Design review of a minibinder against Helicobacter FabZ

The starting design is a 76-residue minibinder that lays its first strand alongside a strand of the target and rests its first helix on the neighbouring surface. The target is a Helicobacter protein of the FabZ family of 3-hydroxyacyl-ACP dehydratases. All structures and outcomes here are computed rather than measured, and real binding may differ.

Target sequence: MKDLDVIKIREYIPLTPPSLMIDFVEEVEIGKYARGYKNFTYTESFFISHFPDDPNVPSGAIIDCMSQMLLMTFLTIDKNKGLMTACLKIDNAEFRQKIMPGDKLNVEARLDSYKRGVAKGSVKGYLHSIAGGGGLACQANFVIVIPKILQQVAPKGKES

Starting binder sequence: MKISIRIYYPPGGPRAYRLIRYAISLLIEAAQNEEITDGELEEIAKRFSKALNAKIYVERNEDGSVIIEIRFERDL

Predicted complex (target, then binder):
């Protein structure tokens, strides 16, 4: 799959603005890989109560960019299209560079495993710097589940 | 700096998604700020515990790493 705009992305990810963070998906290798980007602007809602002297993009928004790109690796599987997800774990999250209004975050997600509604993946975000070099700005590992599918295949009668 | 987040029994839906995102963002930012005391960090976590109807634990380790746990009640 190539060049998915937000109309196409919303067929797979059941989120709307301001929750849907990613702007464009350049490539999807179903069940394996996705890449795309988010352009940050100063008019975004998460800047309303932010510090006026340091308007960096909040880490929660960065996490959403990364996790939503990972969603495109497995919500593009036919059975998973449009299903709600829940994030259970975020490991080794690192925020190496401040991201400011006007910046573009390029996001690359790899699906490490997907089994019966449990997705594990690794995501990296790259900032295009003013100095003209690209740089790793953020990364994290995720465990994300599709509760509807997990319930269908889970051992019976167990509470977690 | 390494940040690890665990979310137990998260509720579904777009409102919960946005509020969890906002809580995580502010907790990370506060935990990374050397000018924020542990008491202030606990107060921020307590505020979000009420808003989320969840128990929130945040720990800053000496190596600069941060652990965040958000525990919702099962079967809500």
């Amino acid at each position: 799959m190539k060049d998915l705009d937000v109309i196409k992305i919303r067929e797979y990810i059941p989120l709307t603005p301001p929750s849907l963070m990613i702007d464009f998906v350049e490539e999807v290798e179903i069940g394996k890989y996705a890449r795309g980007y988010k352009n940050f602007t100063y008019t975004e809602s998460f800047f309303i109560s932010h510090f006026p002297d340091d308007p960096n993009v909040p880490s929660g928004a960065i996490i959403d960019c990364m996790s939503q790109m990972l969603l495109m690796t497995f919500l593009t599987i036919d059975k998973n299209k449009g299903l709600m997800t829940a994030c259970l774990k975020i490991d080794n999250a690192e925020f190496r560079q401040k991201i400011m209004p006007g910046d573009k975050l390029n996001v690359e997600a790899r699906l490490d495993s997907y089994k019966r509604g449990v997705a594990k993946g690794s995501v990296k975000g790259y900032l295009h710097s003013i100095a003209g070099g690209g740089g790793l700005a953020c990364q994290a590992n995720f465990v994300i589940v599709i509760p509807k599918i997990l319930q269908q295949v889970a051992p019976k009668g167990k509470e977690s | 700096m390494k940040i690890s987040i665990r979310i137990y029994y998260p509720p579904g839906g777009p409102r919960a998604y946005r509020l969890i995102r906002y809580a995580i963002s502010l907790l990370i930012e506060a935990a990374q700020n050397e000018e924020i005391t542990d008491g202030e960090l606990e107060e921020i976590a307590k505020r979000f515990s009420k808003a989320l109807n969840a128990k929130i634990y945040v720990e800053r380790n000496e190596d600069g790493s941060v652990i965040i746990e958000i525990r919702f009640e099962r079967d809500l």

On the binder's strand, Ile3, Ile5 and Ile7 make backbone hydrogen bonds to the target's Ala93, Ile90 and Leu88, respectively. On the binder's helix, Tyr17 hydrogen-bonds to the target's Asp64 and Gln68, and Arg21 forms a salt bridge with the same aspartate. Further along, binder Ser25 hydrogen-bonds to the backbone of the target's Ser59 and Gly60, and binder Ile28 lies against the target's Ser59 and Phe95. This design is the first lead.

1. Looking at phenylalanine in place of Ile5, asparagine in place of Arg21 and phenylalanine in place of Arg74, the predicted binding verdict is strongly unfavorable. The variant cannot be placed reliably on the target. A bulky ring may fit poorly against the target's Ile90, and asparagine cannot keep the salt bridge to its Asp64. Binder Arg74, in a loop, has no stable contact to lose. No single edit can be blamed.

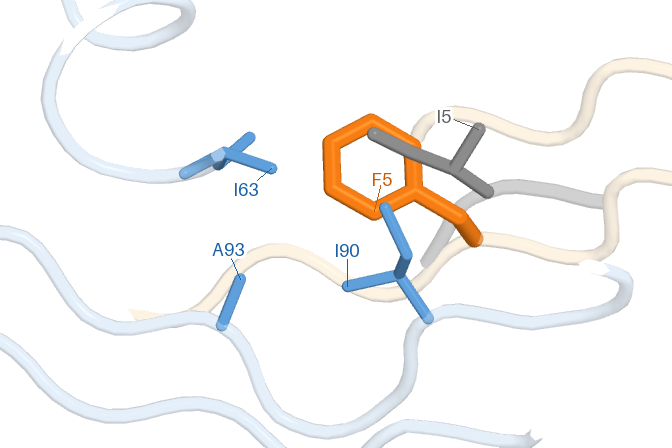
Phenylalanine in place of Ile5, with the old side chain gray, the new one orange, and the target's Ile63, Ile90 and Ala93 blue. The close-ups each come from a single predicted structure, whose polar contacts are dashed; the text follows the consensus of the predictions, so the two can differ.

2. The variant with aspartate in place of Ser25, modelled in complex with the target, is seemingly a weaker binder. The serine hydrogen-bonds to the backbone of the target's Ser59 and Gly60, whereas the variant finds no dependable binding position. A negative charge is plausibly unwelcome so near the target's Asp64.

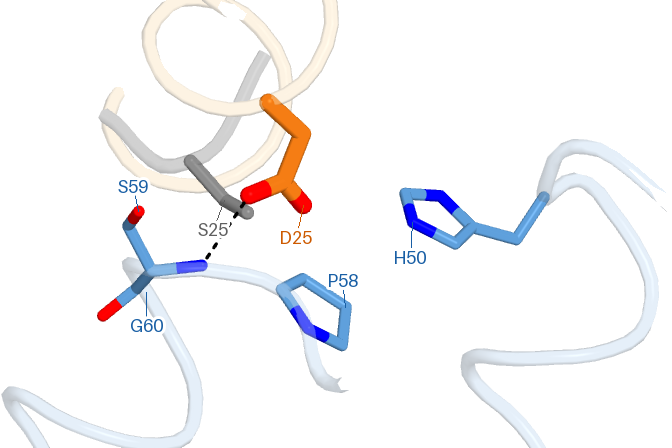
Aspartate in place of Ser25, shown with the target's Pro58, Ser59 and Gly60.

3. Due to arginine in place of Ser25, the predicted interaction is reinforced. The long side chain lies across the target's Gly60 and Ala61 and forms a second salt bridge to its Asp64. That charge pairing appears to outweigh the loss of the serine's hydrogen bonds, of binder Tyr17's hold on Asp64, and of binder Arg21's contact with Gly60. This variant becomes the current lead.

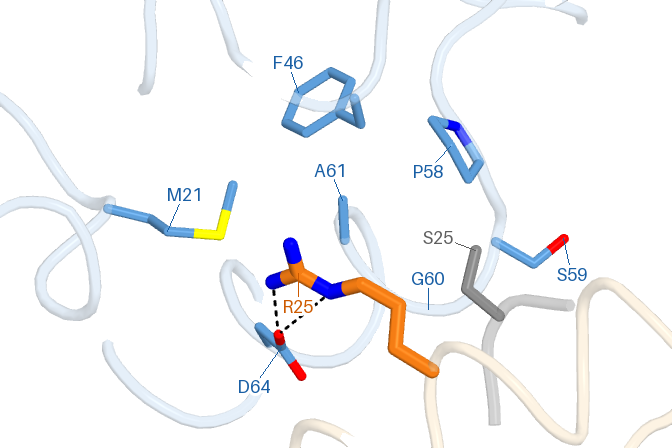
Arginine in place of Ser25, shown with the target's Gly60, Ala61 and Asp64.

4. Looking at glycine in place of Met1, the computed verdict on binding is favorable. The methionine at the binder's N-terminus only grazes the target's Ala93, Glu94 and Phe95, and glycine just brushes Ala93. These contacts do not explain the gain. The edit is carried forward.

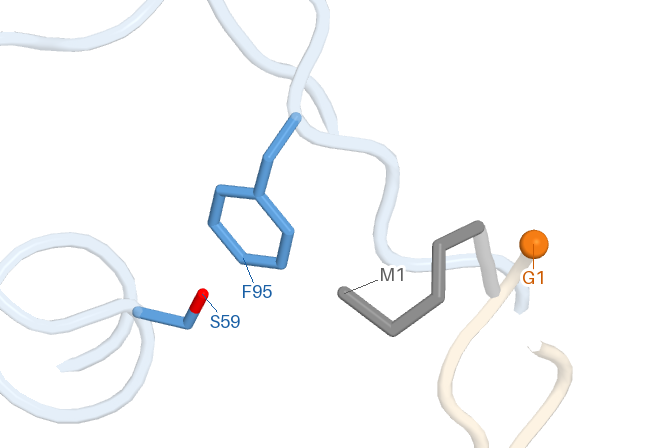
Glycine in place of Met1, shown with the target's Ser59 and Phe95.

5. The variant with valine in place of Ile7 is, as modelled, a much weaker binder. In the current lead, this strand residue rests against the target's Cys87 and Leu88 and pairs with the backbone of Leu88. With valine, no reliable complex emerges. Both side chains suit a strand, so isoleucine's extra carbon probably supplies packing that secures this end of the pairing.

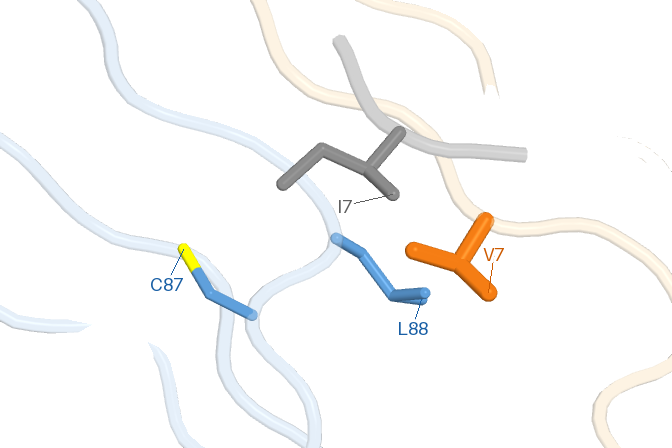
Valine in place of Ile7, shown with the target's Cys87 and Leu88.

6. With asparagine in place of Ser4, valine in place of Ile7 and threonine in place of Glu29, the predicted interaction is severely undermined. In the current lead, Ser4 skims the target's Ile90, Asp91 and Asn92, and Glu29 leans on the target's Pro58. The variant's placement is too uncertain to read new contacts. Valine at position 7 could account for the loss by itself, so little is learned about the other two edits.

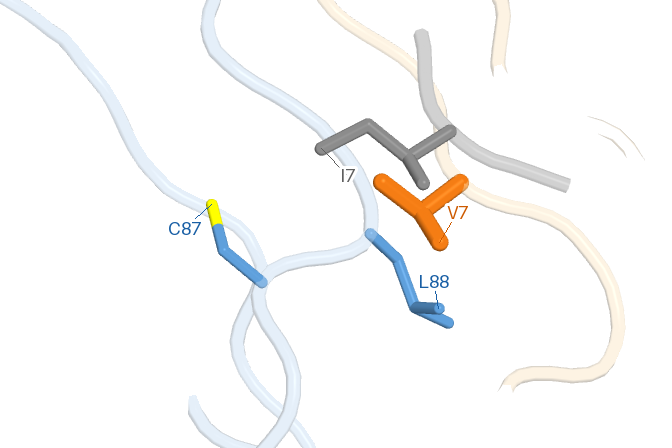
Valine in place of Ile7, with Cys87 and Leu88 of the target drawn alongside.

7. Looking at threonine in place of Glu29 alone, the predicted verdict is strongly unfavorable. Glutamate reaches from the binder's helix to the target's Pro58, which the shorter threonine hardly meets. Reduced packing and threonine's lower preference for helices may both matter in this setting, although the contact change is small for so large a loss.

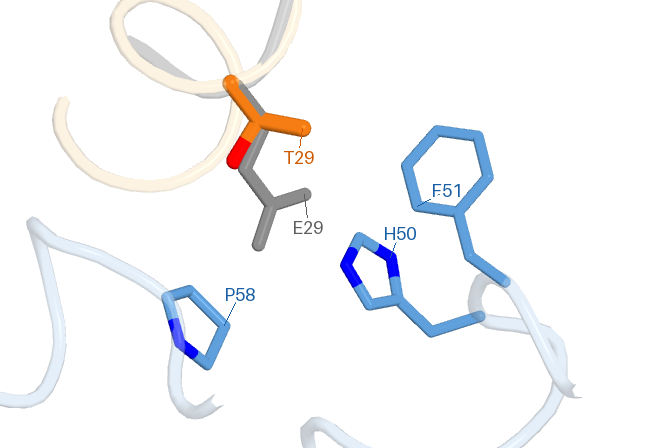
Threonine in place of Glu29, shown with the target's His50, Phe51 and Pro58.

8. The variant with valine in place of Ile28, modelled on the target, appears to bind far more weakly. In the current lead, this helix residue makes only glancing contact with the target's Ser59, Gly60 and Ile63. Valine keeps two of those light contacts and loses Gly60, which hardly explains the size of the drop.

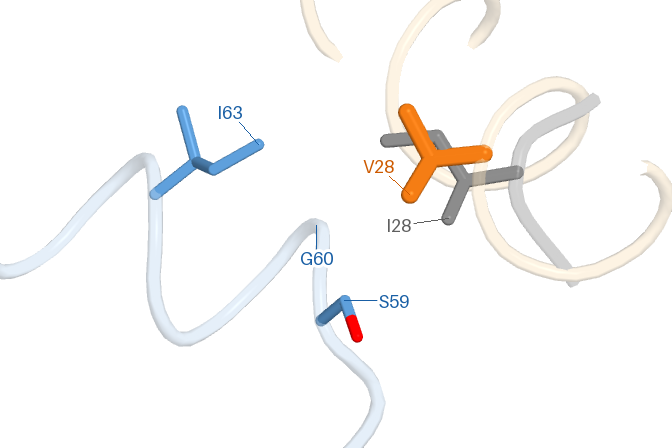
Valine in place of Ile28, shown with the target's Ser59, Gly60 and Ile63.

9. Due to valine in place of Ile5, valine in place of Ile7 and arginine in place of Lys46, the computed interaction is greatly weakened. No trustworthy arrangement of the complex results. The valines shorten side chains that meet the target's Ile90, Cys87 and Leu88, while Lys46, on the binder's second helix, has no lasting target contact. Position 7 is again the likely cause.

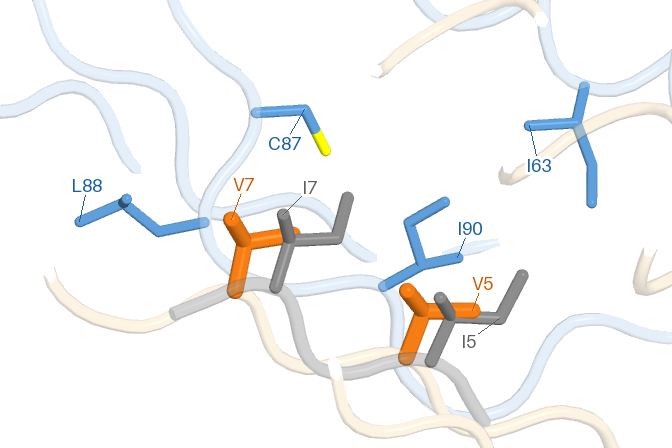
Valines in place of Ile5 and Ile7, shown with the target's Cys87, Leu88 and Ile90.

10. Looking at valine in place of Ile3, the expected effect on binding is strongly unfavorable. Valine retains the backbone hydrogen bonds to the target's Asn92 and Ala93 and still meets its Phe95. Elsewhere, binder Glu29 loses its packing against the target's Pro58. The smaller strand residue may alter how the helix sits, but the local contacts offer no explanation.

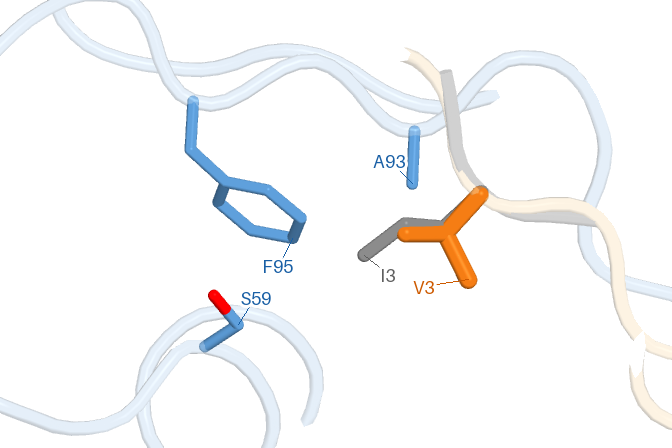
Valine in place of Ile3, shown with the target's Ser59, Ala93 and Phe95.

11. The variant with asparagine in place of Ser4, valine in place of Ile5 and leucine in place of Tyr22 is modelled as a stronger binder. Asparagine turns a light contact into a hydrogen bond with the backbone of the target's Asn92. Valine preserves both pairing and packing with the target's Ile90, and neither residue at helix position 22 engages the target steadily. Binder Pro10 also gains contact with the target's Ala86. The new hydrogen bond is a plausible contributor, though no edit is isolated. All three enter the current lead.

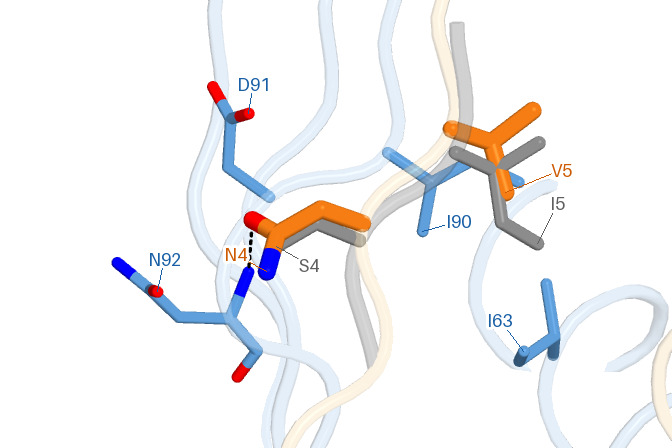
Valine in place of Ile5 and asparagine in place of Ser4, shown with the target's Ile90, Asp91 and Asn92.

12. Due to valine in place of Ile3, now on the updated lead, the predicted interaction is undermined. The backbone pairing survives, but the side chain no longer packs against the target's Phe95. In the binder's loop, Pro10 and Pro14 also come away from the target's Ala86 and Met84. A loss in two backgrounds suggests that this site needs isoleucine's full reach.

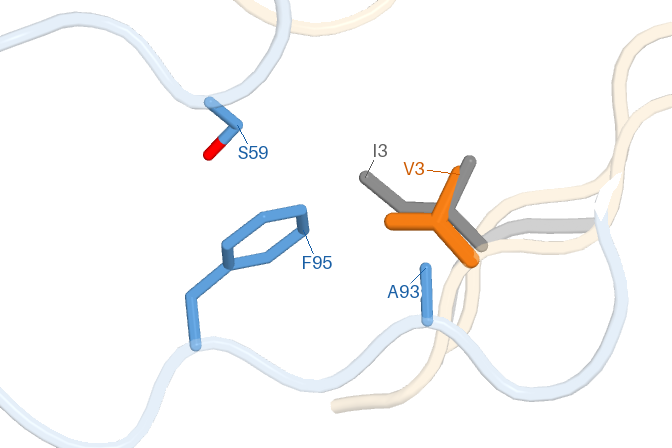
Valine in place of Ile3, with Ser59, Ala93 and Phe95 of the target drawn alongside.

13. Looking at valine in place of Ile3, phenylalanine in place of Gly12 and valine in place of Ile28, the computed verdict is strongly unfavorable. Binder Phe12 finds the target's Ala86 and Pro147, binder Val28 meets its Ile63 and Phe95, and binder Gln32 also reaches Phe95. However, position 3 loses Phe95, and the binder's Pro10 and Pro14 lose the same contacts as in trial 12. Each valine is harmful alone in earlier trials, so they probably outweigh the added packing.

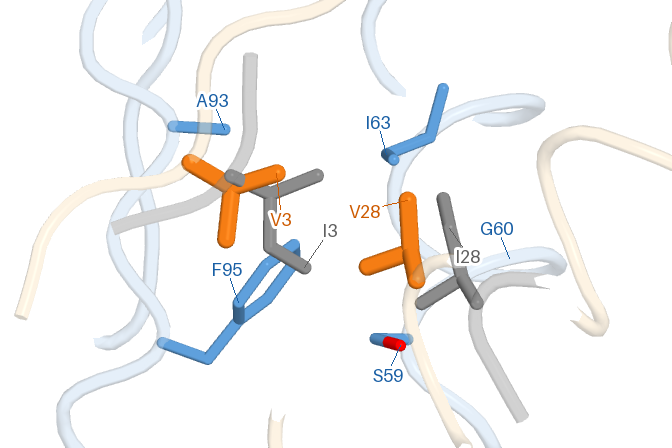
Valines in place of Ile3 and Ile28, shown with the target's Ile63, Ala93 and Phe95.

14. The variant with only phenylalanine in place of Gly12, modelled in the complex, seemingly binds more strongly. Where glycine offers no steady contact, the ring extends from the loop onto the target's Ala86 and Pro147. Covering this nonpolar patch apparently more than repays the packing lost by binder Ile7, Pro10 and Pro14 against the target's Cys87, Ala86 and Met84. The edit joins the current lead.

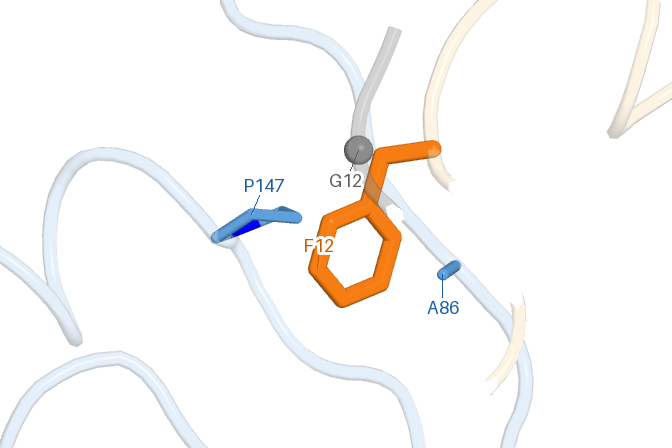
Phenylalanine in place of Gly12, shown with the target's Ala86 and Pro147.

15. With leucine in place of Gly13, glycine in place of Arg21 and valine in place of Arg25, the predicted interaction is badly undermined. Both salt bridges to the target's Asp64 disappear. Binder Val25 retains only the target's Gly60, and binder Leu13 and Gly21 make no stable contact. The binder's Phe12 shifts toward the target's Leu150 and Gln151, and its Tyr17 trades the target's Leu15 for Ala86. Lost charge pairing is the likeliest cause, though glycine may also loosen the helix.

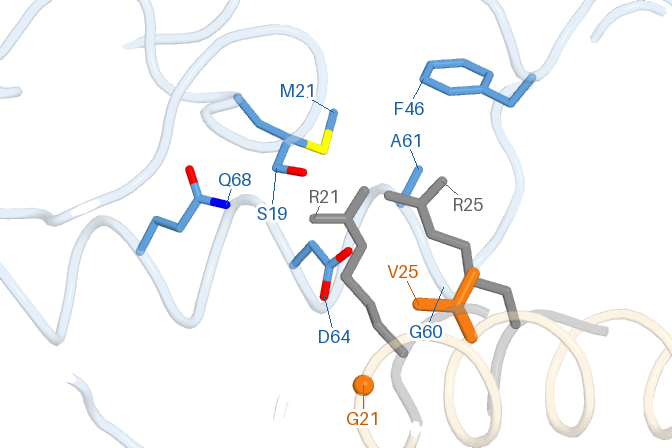
Valine in place of Arg25 and glycine in place of Arg21, shown with the target's Ser19, Gly60 and Asp64.

16. Looking at leucine in place of Ile3, the predicted binding verdict is unfavorable. Leucine keeps the backbone hydrogen bonds but settles against the target's Ala93 instead of its Phe95. The two side chains are the same size and branch differently, so together with the valine trials this suggests that shape matters here as well as bulk.

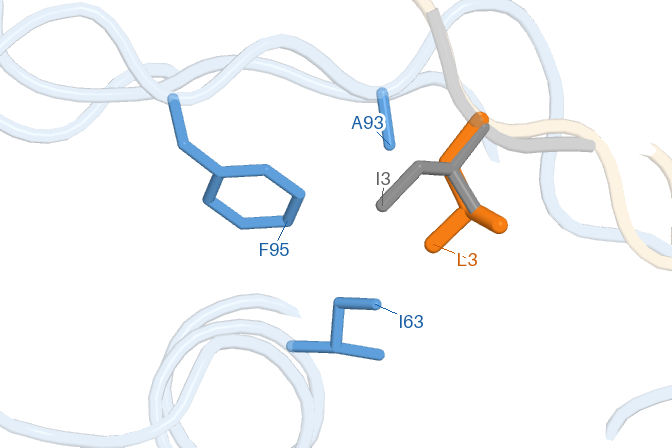
Leucine in place of Ile3, shown with the target's Ile63, Ala93 and Phe95.

17. The variant with phenylalanine in place of Glu29 is modelled as binding about as well as the current lead. Glutamate by now only brushes the target's Phe51, and the ring does no more than brush its Pro58. Binder Tyr9 picks up contact with the target's Lys158, without evident benefit. The ring seems to bury too little surface to help, and the edit is not kept.

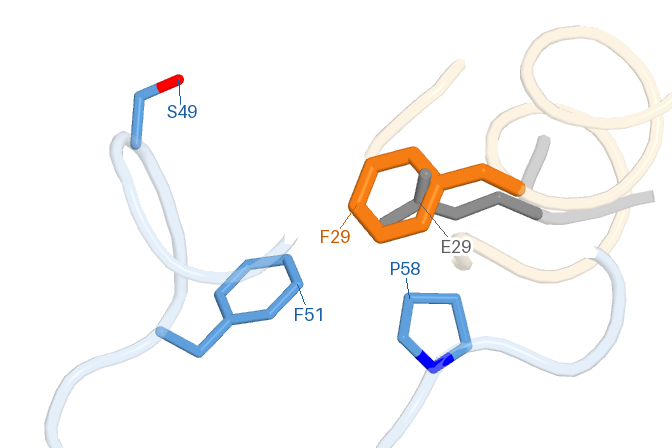
Phenylalanine in place of Glu29, shown with the target's Ser49, Phe51 and Pro58.

18. Due to glutamine in place of Arg25, the computed interaction is weakened. Glutamine lies against the target's Pro58 and Gly60 but gives up its Ala61 and the salt bridge to its Asp64. Since serine and aspartate also fare worse than arginine here, the site appears to favor a long, positively charged side chain over a merely polar one.

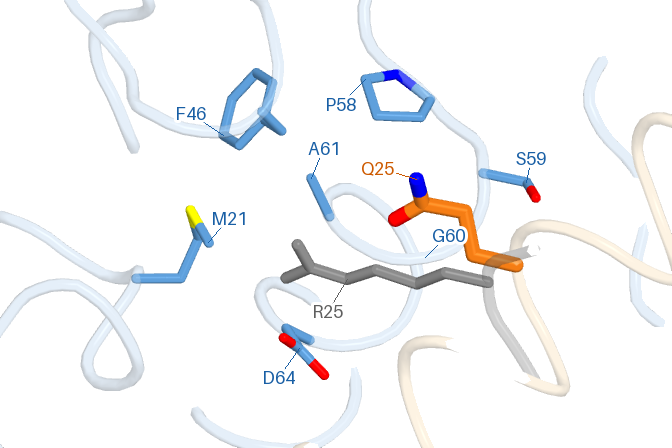
Glutamine in place of Arg25, shown with the target's Pro58, Gly60, Ala61 and Asp64.

19. Looking at valine in place of Ile28, threonine in place of Glu29 and alanine in place of Gln32, the predicted verdict is favorable. Binder Val28 now sits against the target's Ser59, Gly60 and Phe95. Binder Thr29 meets the target's Pro58 and hydrogen-bonds to the Gly60 backbone, while position 32 exchanges a hydrogen bond to Ser59 for packing against Phe95. The binder's Arg21 adds a hydrogen bond to the target's Ser19, and its Arg25 adds packing against Asp64. The first two edits each do great harm alone on an earlier lead, so shortening all three neighbours may let the helix settle closer. Alanine is not tested separately, and all three edits are kept.

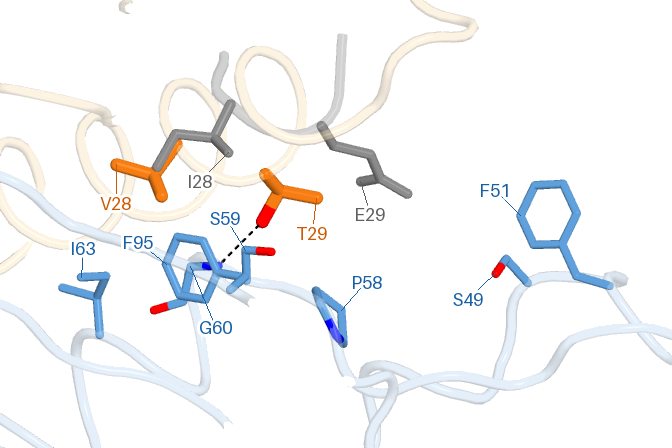
Valine in place of Ile28 and threonine in place of Glu29, shown with the target's Pro58, Ser59, Gly60 and Phe95.

The design from trial 19 is the best overall, with a confidently modelled interface and far better predicted binding than the start. It carries Gly1, Asn4, Val5, Phe12, Leu22, Arg25, Val28, Thr29 and Ala32.

Final binder sequence: GKINVRIYYPPFGPRAYRLIRLAIRLLVTAAANEEITDGELEEIAKRFSKALNAKIYVERNEDGSVIIEIRFERDL

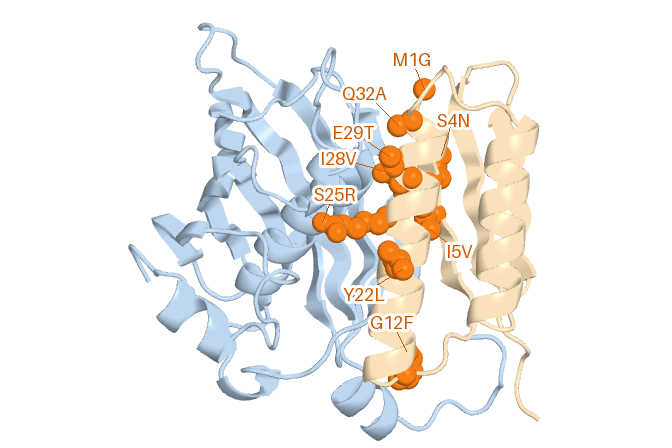
The whole final complex, with the target pale blue, the binder pale orange and the side chains that differ from the start as orange spheres.

The predictions favor a binder strand paired with the target from Leu88 to Ala93, with isoleucine at binder position 3 against the target's Phe95 and at position 7 against its Leu88. Between them, asparagine at position 4 and valine at position 5 do well as part of a combined change. In the following loop, phenylalanine at position 12 is favored for covering the target's Ala86 and Pro147.

On the binder's helix, the predictions favor arginines at positions 21 and 25 around the target's Asp64, with the more direct evidence for position 25. Valine, threonine and alanine at positions 28, 29 and 32 fit the target's Pro58, Ser59, Gly60 and Phe95 as a set. The predictions argue against shortening either strand isoleucine, using leucine at position 3, putting an acidic or neutral residue at position 25, or introducing Val28 or Thr29 on its own.